# An antibody against an ATP synthase delta/epsilon domain

An arginine projects from one strand of this site, close to two glutamates and a stretch of leucine and isoleucine side chains. The target is the ATP synthase F1 complex delta/epsilon subunit N-terminal domain-containing protein from a Bacteroidales bacterium, possibly just one domain of it. Every structure and binding effect here was computed, and none was measured.

Target sequence: MSIYVELINPTKIIYKGEVDTIWLPGIVSPFQVLPNHAPLLSVLDKGTIKIKINDQFKNFDIDGGIVEVKNNKLRVLID

Starting antibody Fv: VH: DVQLQESGPSLVKPSQTLSLTCSVTGDSISLGYWSWIRKFPGNRLEYMGYVDYEGDTNYNPSLKSRISITRDTSKNQYYLDLNSVTTEDTATYYCANLLLTYWGQGTLVTVSA VL: DIVLTQSPATLSVTPGNSVSLSCRASQSISRALHWYQQKSHESPRLLIKYASRRASGIPSRFRGRGRGTRFRLSINSVETEDFGMYFCQQASVLPTTFGGGTKLEIK

Structure prediction before any mutation:
């Protein structure tokens, strides 16, 4: 199972694709999103977004942002 | 650099629809989240809502029955429609990105008979 | 909605002196509070993001602090260009909301 992820800043898409899971630096605490997660809108702190694709990981350092999850799509608007 | 510019009528009659255009240059709107904010006389700011790059919207609940935000990616423009306006909708209207780091210059819309 | 209360409504200061502006949230917003300056006939300008981080190009005399429900913006050695309106914004919960503003004016 996978979830479609897009990481965007104000001007462009930094990453897009199907991933197995993603970890996000929530403003209160870090959290993970798995496929078919319930709808979510949350604020992100400075930290690292971690994406798992098969057996590999990708990291993206961010200064903050907003994450929106719905319809098995996850979008991060990076500050 | 990204630039935003509001355009539309400066005077709208009560009960009509207020319609504004935001023209975006320096980047494509097909990749971002695009907002409308208004500032009332007396300096109160109100976030109105946004449209995302798939055309999905999120509106301030205070406006949800009257507001529509749409876009036209071929023109690199997005739009505000606010239905059934009253004099209380008189404000300066700004377009901006969702994170409010880029703002248009603002356009004053007066609602008057 | 989260209500932001700014105080004072008006703050009179002689250039060269320092001031502190207050913003109080009706519930905890952690550090998700931004400060904007708006001069007459201009768009709002982002000064401070996430309570304490200056935006690009903002002079070091602007400093933010706070967490939870109480936040302050300090301006050390106010310059004539600093007079205008100051707004706080909570970015913790949609819809985002703004404080009522503090007018900084010459004494």
């Amino acid at each position: 199972m996978s979830i479609y992820v897009e990481l965007i800043n104000p001007t462009k898409i930094i990453y897009k694709g199907e991933v197995d899971t993603i970890w996000l630096p929530g403003i209160v605490s870090p959290f993970q999103v798995l496929p078919n997660h319930a709808p979510l809108l949350s604020v992100l702190d400075k930290g690292t977004i971690k994406i798992k694709i098969n057996d590999q990981f990708k990291n993206f350092d961010i200064d903050g942002g907003i994450v929106e999850v719905k319809n098995n799509k996850l979008r991060v608007l990076i500050d | 650099d990204v630039q935003l510019q509001e355009s539309g009528p400066s005077l709208v009659k009560p009960s009509q629809t207020l319609s504004l255009t935001c023209s975006v240059t320096g980047d494509s709107i097909s990749l971002g989240y695009w907002s409308w904010i208004r500032k009332f006389p007396g300096n109160r700011l109100e976030y109105m809502g946004y449209v995302d790059y798939e055309g999905d919207t999120n509106y301030n609940p205070s406006l949800k029955s009257r507001i529509s935000i749409t876009r036209d990616t071929s023109k690199n423009q997005y739009y505000l429609d606010l239905n059934s306006v009253t004099t209380e909708d008189t404000a300066t209207y700004y377009c901006a990105n969702l994170l409010l780091t880029y703002w248009g210059q603002g356009t004053l819309v007066t609602v008057s008979a | 909605d989260i209500v932001l209360t700014q105080s004072p409504a008006t703050l009179s200061v002689t250039p060269g002196n320092s001031v502190s502006l207050s913003c109080r949230a009706s519930q905890s917003i952690s550090r998700a509070l931004h400060w904007y300056q708006q001069k007459s006939h201009e768009s709002p300008r982002l000064l401070i993001k996430y309570a304490s981080r200056r935006a690009s190009g903002i002079p070091s005399r602007f400093r933010g602090r706070g967490r939870g429900t109480r936040f302050r913006l300090s301006i050390n050695s106010v310059e004539t260009e600093d007079f205008g309106m100051y707004f706080c914004q909570q970015a913790s919960v949609l819809p985002t909301t703004f404080g009522g503003g503090t007018k900084l004016e010459i004494k």

HC and LC mark the antibody's heavy and light chains, each numbered sequentially. Each step mutated the baseline, the best design up to that point. The starting design had no reliable modelled pose.

## The heavy-chain loops

Step 1. With HC Leu99Phe, the binder was predicted to bind better, and this became the baseline. A defined pose emerged, with the CDR-H3 phenylalanine against target Gly65, Ile66, Leu77, Ile78 and Asp79. Glycine leaves backbone exposed, so a broad, flat ring may have covered this patch better than leucine could.

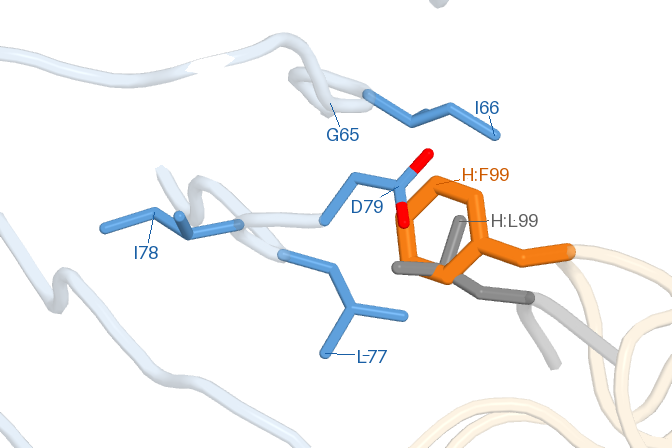
HC Leu99Phe beside target Gly65, Ile66, Leu77, Ile78 and Asp79, with the old side chain gray, the new one orange and the target blue. In every panel, a dashed line is a polar contact in that particular model; the discussion ignores those that don't recur across predictions.

Step 2. For this binder, HC Glu54Val helped predicted binding and was kept. The CDR-H2 glutamate had formed salt bridges with target Lys73 and Arg75, whereas valine only grazed Arg75. HC Asp56 now paired with that arginine, perhaps making the glutamate dispensable. The contacts did not fully explain the gain, since others vanished, including the salt bridge from LC Lys49 to target Asp79.

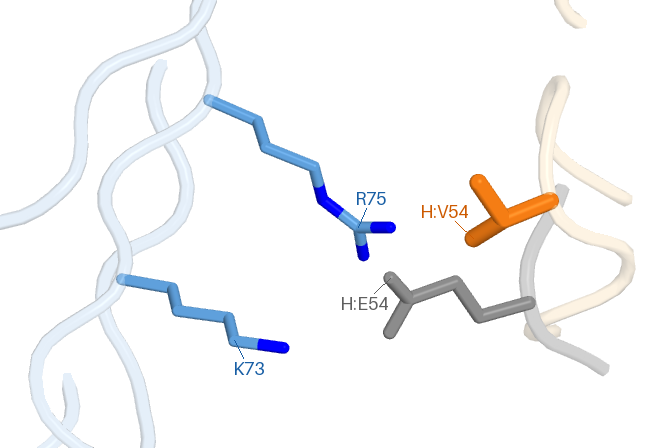
HC Glu54Val near target Lys73 and Arg75.

Step 3. For modelled binding, HC Gly32Asn was inconsequential, and the baseline stood. Asparagine gave this CDR-H1 position a contact with target Pro10 that glycine had lacked, but LC Arg53 left target Lys46.

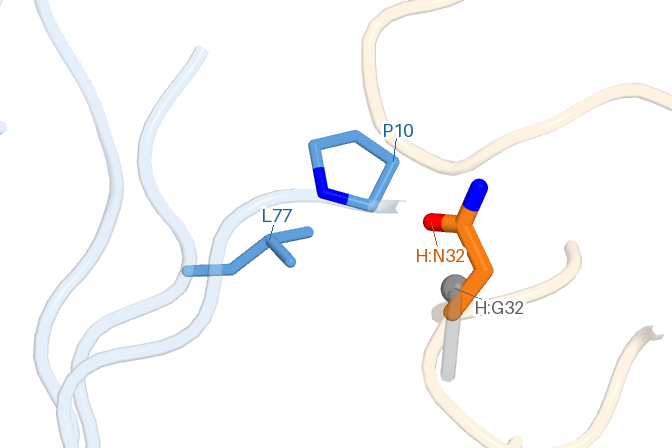
HC Gly32Asn near target Pro10 and Leu77.

Step 4. HC Tyr33Trp was evaluated, predicted to bind more weakly than the baseline, and dropped. Both CDR-H1 rings rested on target Leu77, so the larger one found no new partner. HC Leu31 gained target Ile13, leaving the decline without a clear explanation.

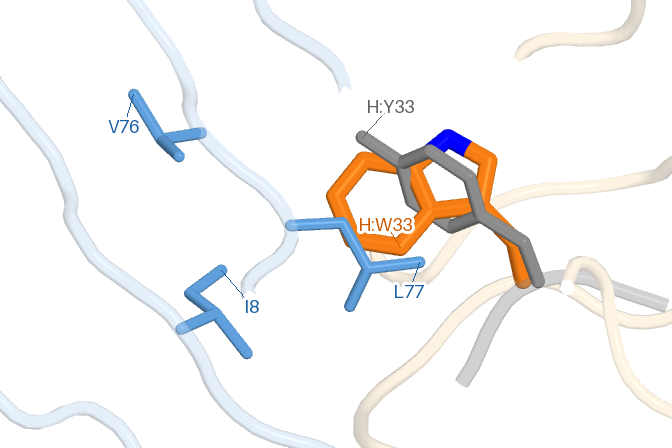
HC Tyr33Trp near target Ile8, Val76 and Leu77.

Step 5. With HC Phe99Tyr, the binder was expected to bind far worse, so phenylalanine stayed. Its ring had lain against target Gly65, Ile78 and Asp79; with tyrosine, no dependable pose remained. The added hydroxyl was probably awkward to fit, or costly to strip of water.

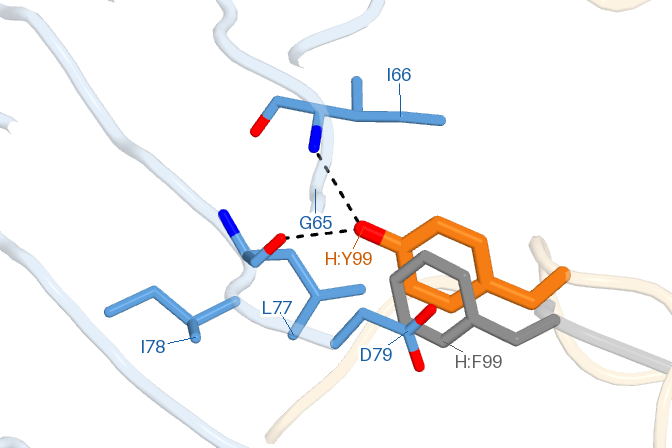
HC Phe99Tyr with target Gly65, Ile66, Leu77, Ile78 and Asp79.

## CDR-H1 and the light-chain edge

Step 6. Together, HC Asp27Ser and LC Leu94Lys greatly hindered predicted binding and were discarded. HC position 27 only brushed target Pro10 either way. In CDR-L3, lysine lay against target Leu41 as leucine had, while LC Ala32 lost target Ile27. A charge beside a hydrophobic side chain was a plausible cause, though neither mutation was tested alone.

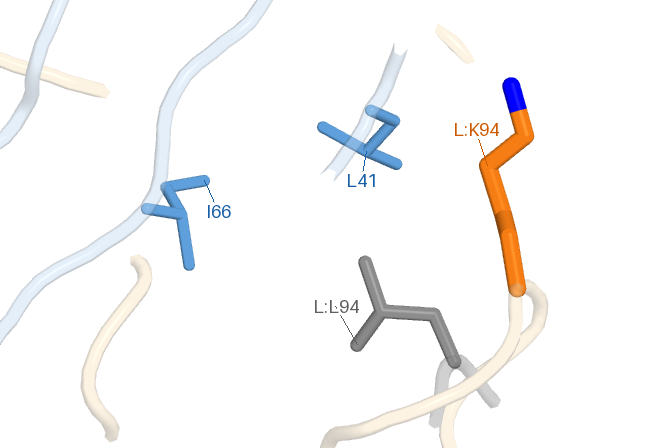
LC Leu94Lys near target Leu41 and Ile66.

Step 7. For computed binding, the combination of HC Leu31Met, Gly32Asn, Tyr33Trp and Tyr53His was beneficial, and all were carried forward. HC Met31 touched target Lys12 and Ile13, where leucine had touched Ile8 and Lys12, and HC Asn32 met target Pro10. HC Trp33 now reached beyond target Leu77 to Ile66, Glu68 and Arg75.

In CDR-H2, HC His53 kept tyrosine's hydrogen bond to target Glu6 and its contacts with Ile8 and Arg75, and packed against Glu6 too. HC Tyr50 and Asp52 both gained target Glu68. Tryptophan had fared worse alone, so its fit seemingly depended on its neighbours, but no single mutation could be credited.

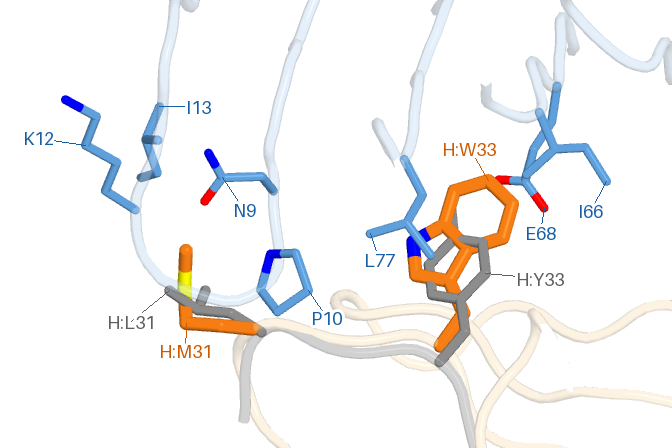
HC Leu31Met and Tyr33Trp with target Pro10, Lys12, Ile13, Ile66, Glu68 and Leu77.

Step 8. LC Tyr50Ile with LC Ser92Leu was predicted to bind more strongly, and the pair entered the baseline. The CDR-L2 isoleucine sat against target Ile27, as tyrosine had. The CDR-L3 leucine skimmed target Val28 as well as serine's partners, Ile27 and Val43. HC Phe99 gained target Ile66, although LC Ala32 left Ile27. Aliphatic side chains may have suited this greasy edge, but their separate shares were unknown.

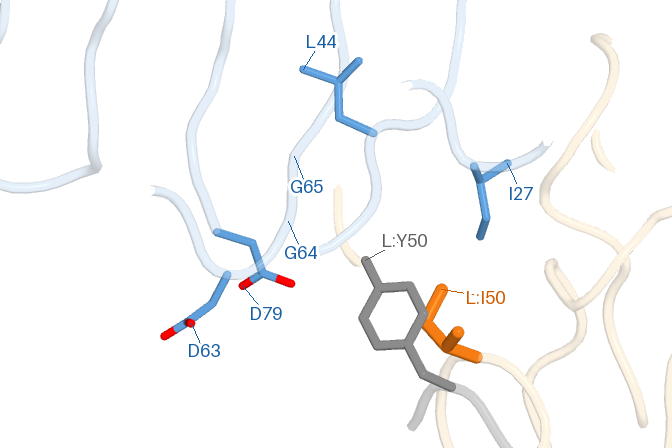
LC Tyr50Ile near target Ile27, Leu44, Asp63 and Asp79.

Step 9. With HC Asn58Leu, the binder was expected to bind about equally well, and the mutation was not kept. Both CDR-H2 side chains scarcely reached target Leu41, so the extra hydrophobic surface probably stayed exposed. CDR-H1 contacts with target Pro10 and Ile13 also slipped.

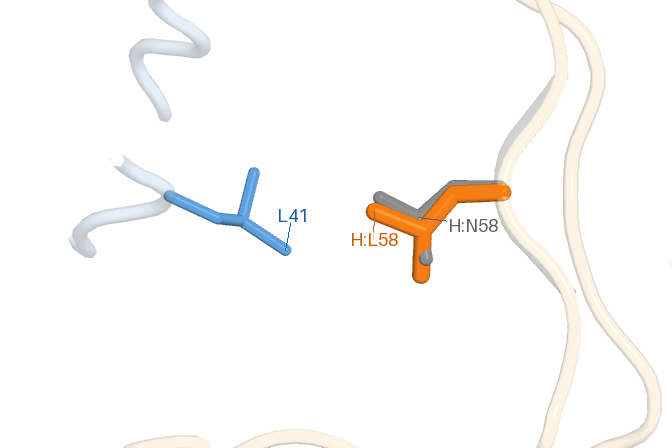
HC Asn58Leu beside target Leu41.

Step 10. LC Ser30Leu hindered predicted binding, so serine remained in CDR-L1. It had lightly touched target Ile27 and Val28, and leucine settled on Ile27. However, LC Ile50 lost that same residue, and LC Arg53 lost its hydrogen bond to the backbone of target Asp63. The larger side chain may have displaced its neighbours.

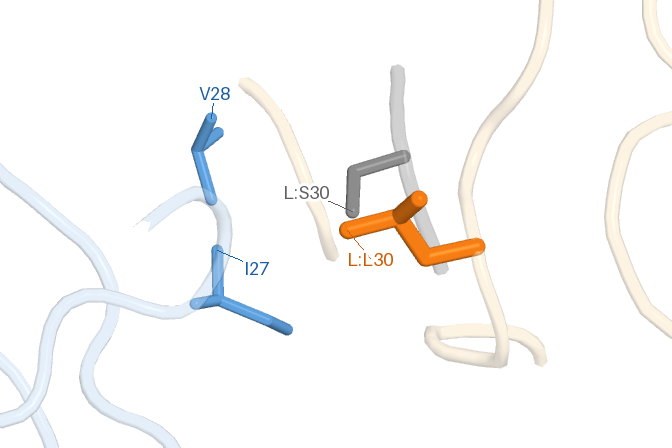
LC Ser30Leu beside target Ile27 and Val28.

## The central strands and their rim

Step 11. For modelled binding, reverting with HC Asn32Gly and Trp33Tyr was very harmful, and the baseline held. Glycine gave up target Pro10. Tyrosine kept target Leu77 and hydrogen-bonded to Glu68, but lost tryptophan's packing on Ile66, Glu68 and Arg75. A new salt bridge from HC Asp52 to target Arg75 did not compensate. The asparagine and tryptophan apparently mattered jointly here, though neither had helped alone in the earlier background.

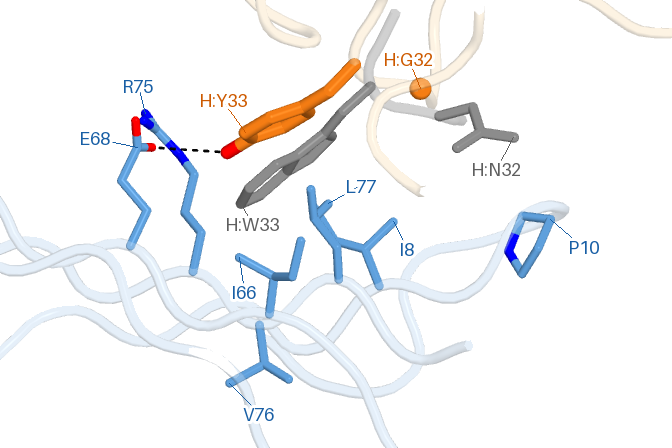
HC Trp33Tyr and Asn32Gly with target Pro10, Ile66, Glu68, Arg75 and Leu77.

Step 12. A design with HC Tyr50Val, Asn58Asp and Phe99Tyr plus LC Lys49Met was predicted to bind far more weakly and was set aside. HC Val50 lost tyrosine's contact with target Leu41 and hydrogen bond to Glu68, and HC Asp58 lost a faint touch on Leu41. LC Met49, in the framework, could not keep the salt bridge to target Asp79, which had since re-formed. HC Tyr99 hydrogen-bonded to the backbone of target Ile66 and Leu77 but left Ile78 and Asp79. Step 5 made that tyrosine a suspect, although any of these losses could have contributed.

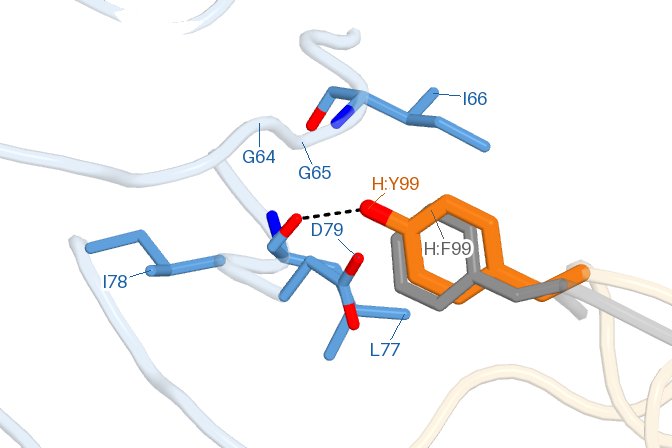
HC Phe99Tyr with target Gly65, Ile66, Leu77, Ile78 and Asp79.

Step 13. With LC Leu92Glu, the binder was expected to bind worse, so leucine was retained. Its light contacts with target Ile27, Val28 and Val43 disappeared, and glutamate made no lasting ones, although LC Arg31 gained a hydrogen bond to the Ile27 backbone. A carboxylate presumably preferred water to this hydrophobic patch.

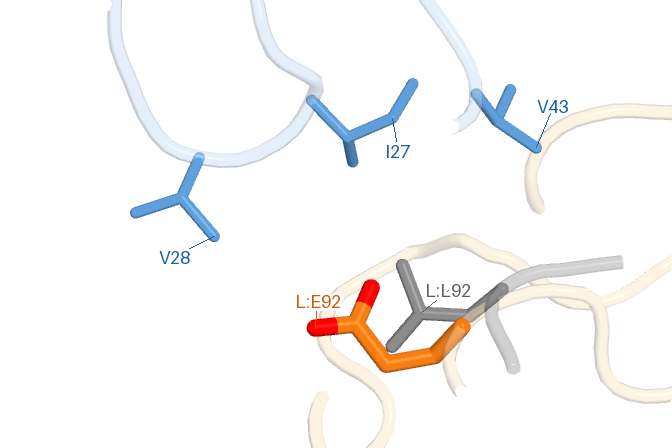
LC Leu92Glu near target Ile27, Val28 and Val43.

Step 14. HC Met31Phe, Asn32Leu and Phe99Tyr with LC Arg53Lys severely hindered predicted binding, and none was adopted. HC Phe31 met target Thr11 and Lys12 but lost methionine's Ile8, Pro10 and Ile13, while HC Leu32 kept Pro10. HC Tyr99 hydrogen-bonded to target Asp79 and the Leu77 backbone, yet lost packing on Gly65, Ile78 and Asp79. LC Lys53 lost the bond to the target Asp63 backbone, and the LC Lys49 salt bridge broke. Blame could not be divided, but new hydrogen bonds again failed to rescue a design carrying HC Tyr99.

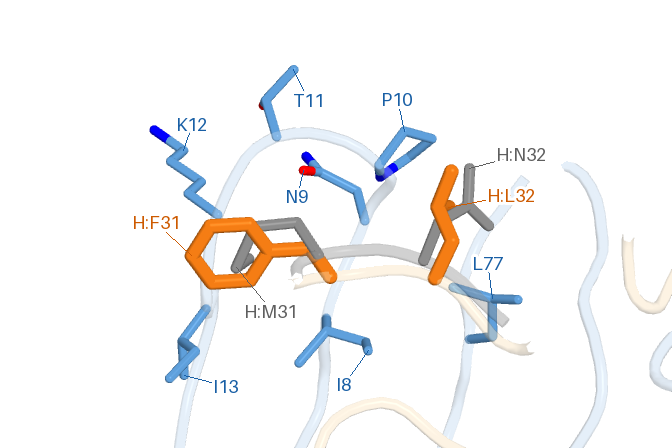
HC Met31Phe and Asn32Leu with target Ile8, Pro10, Thr11, Lys12 and Ile13.

Step 15. For computed binding, HC Asp27Asn with LC Ile29Val was beneficial, and both joined the baseline. Aspartate had only grazed target Pro10, whereas asparagine hydrogen-bonded to its backbone; an amide can donate to a carbonyl, which a carboxylate cannot. LC position 29 made no consistent target contact either way. HC Asp52 also gained a salt bridge with target Arg75. The new hydrogen bond was a likely contributor, though an indirect effect of valine remained possible.

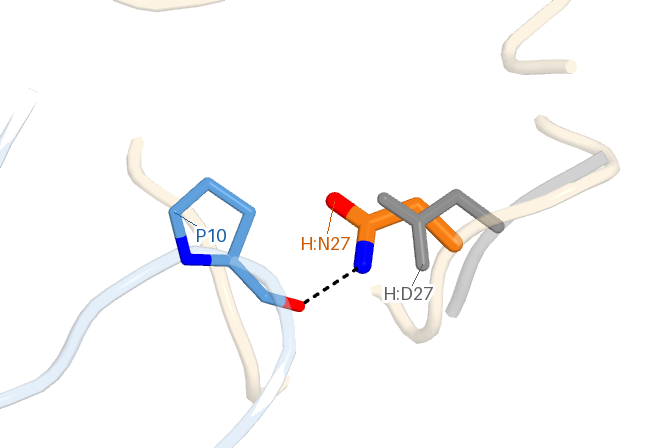
HC Asp27Asn beside target Pro10.

Step 16. A design with HC Tyr50Asp, His53Tyr, Leu98Ser and Phe99Tyr was predicted to bind much more weakly and was abandoned. HC Asp50 lost target Leu41 and Glu68, whose charge may have repelled it, while HC Tyr53 preserved histidine's contacts. In CDR-H3, HC Ser98 hardly reached target Ile66 and Leu77, which leucine had covered. HC Tyr99 bonded to the backbone of target Gly65 and Ile66 but left Leu77 and Ile78. Together, the mutations probably stripped too much hydrophobic contact from the centre.

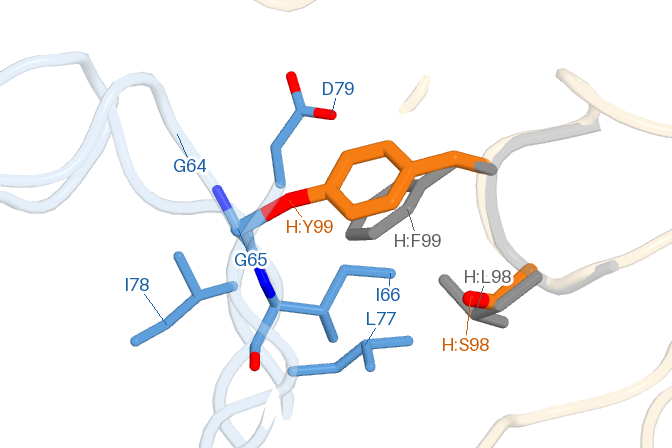
HC Phe99Tyr and Leu98Ser with target Gly65, Ile66, Leu77, Ile78 and Asp79.

Step 17. With HC Leu98Phe, the binder was expected to bind about equally well, and leucine stayed. The ring kept target Ile66 but not Leu77, and HC Phe99 lost target Ile78. Extra bulk seemed tolerated but unrewarded.

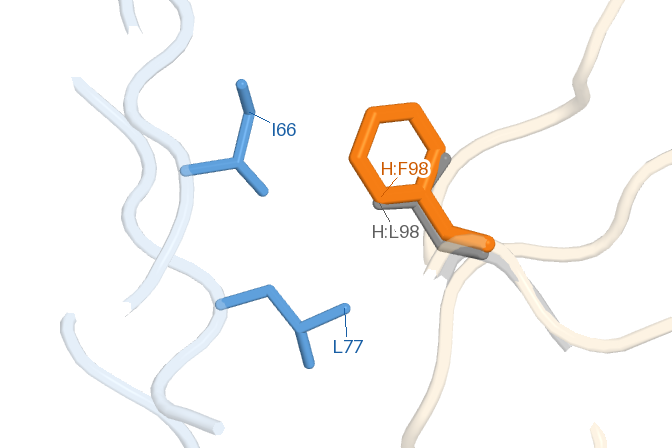
HC Leu98Phe beside target Ile66 and Leu77.

## What the target wants

The best design came from step 15. It had a confidently modelled interface and was predicted to bind far better than the start.

Final antibody Fv: VH: DVQLQESGPSLVKPSQTLSLTCSVTGNSISMNWWSWIRKFPGNRLEYMGYVDHVGDTNYNPSLKSRISITRDTSKNQYYLDLNSVTTEDTATYYCANLFLTYWGQGTLVTVSA VL: DIVLTQSPATLSVTPGNSVSLSCRASQSVSRALHWYQQKSHESPRLLIKIASRRASGIPSRFRGRGRGTRFRLSINSVETEDFGMYFCQQALVLPTTFGGGTKLEIK

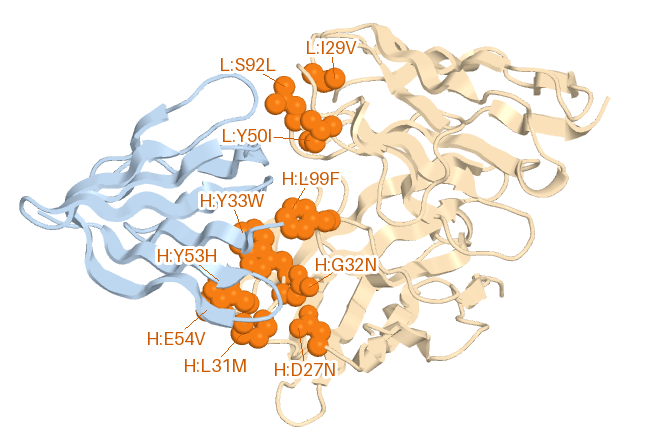
The final complex, with the target pale blue, the binder pale orange and side chains that differ from the start as orange spheres.

The predictions favored a hydrophobic centre over target Gly65, Ile66, Leu77 and Ile78, with phenylalanine at HC 99 and leucine or phenylalanine at HC 98. Tryptophan at HC 33 extended this cover toward target Glu68 and Arg75, but was favored only in the company of HC Met31, Asn32 and His53. On the light-chain side, the predictions leaned toward aliphatic residues: LC Ile50 and Leu92 near target Ile27, and LC Leu94 on target Leu41.

Around the rim, the favored design matched polar partners, though these were not tested individually. HC Asn27 bonded to the target Pro10 backbone, HC His53 to target Glu6 and HC Tyr50 to target Glu68. HC Asp52 and Asp56 paired with target Arg75, although the former also lay near the like charge of Glu68. LC Arg31, Lys49 and Arg53 met target Asp45, Asp79 and the Asp63 backbone, respectively.

The predictions argued most strongly against tyrosine at HC 99. They also disfavored glutamate at HC 54 or LC 92, leucine at LC 30 and, less certainly, lysine at LC 94. Added hydrogen bonds or salt bridges were not predicted to make up for lost central packing.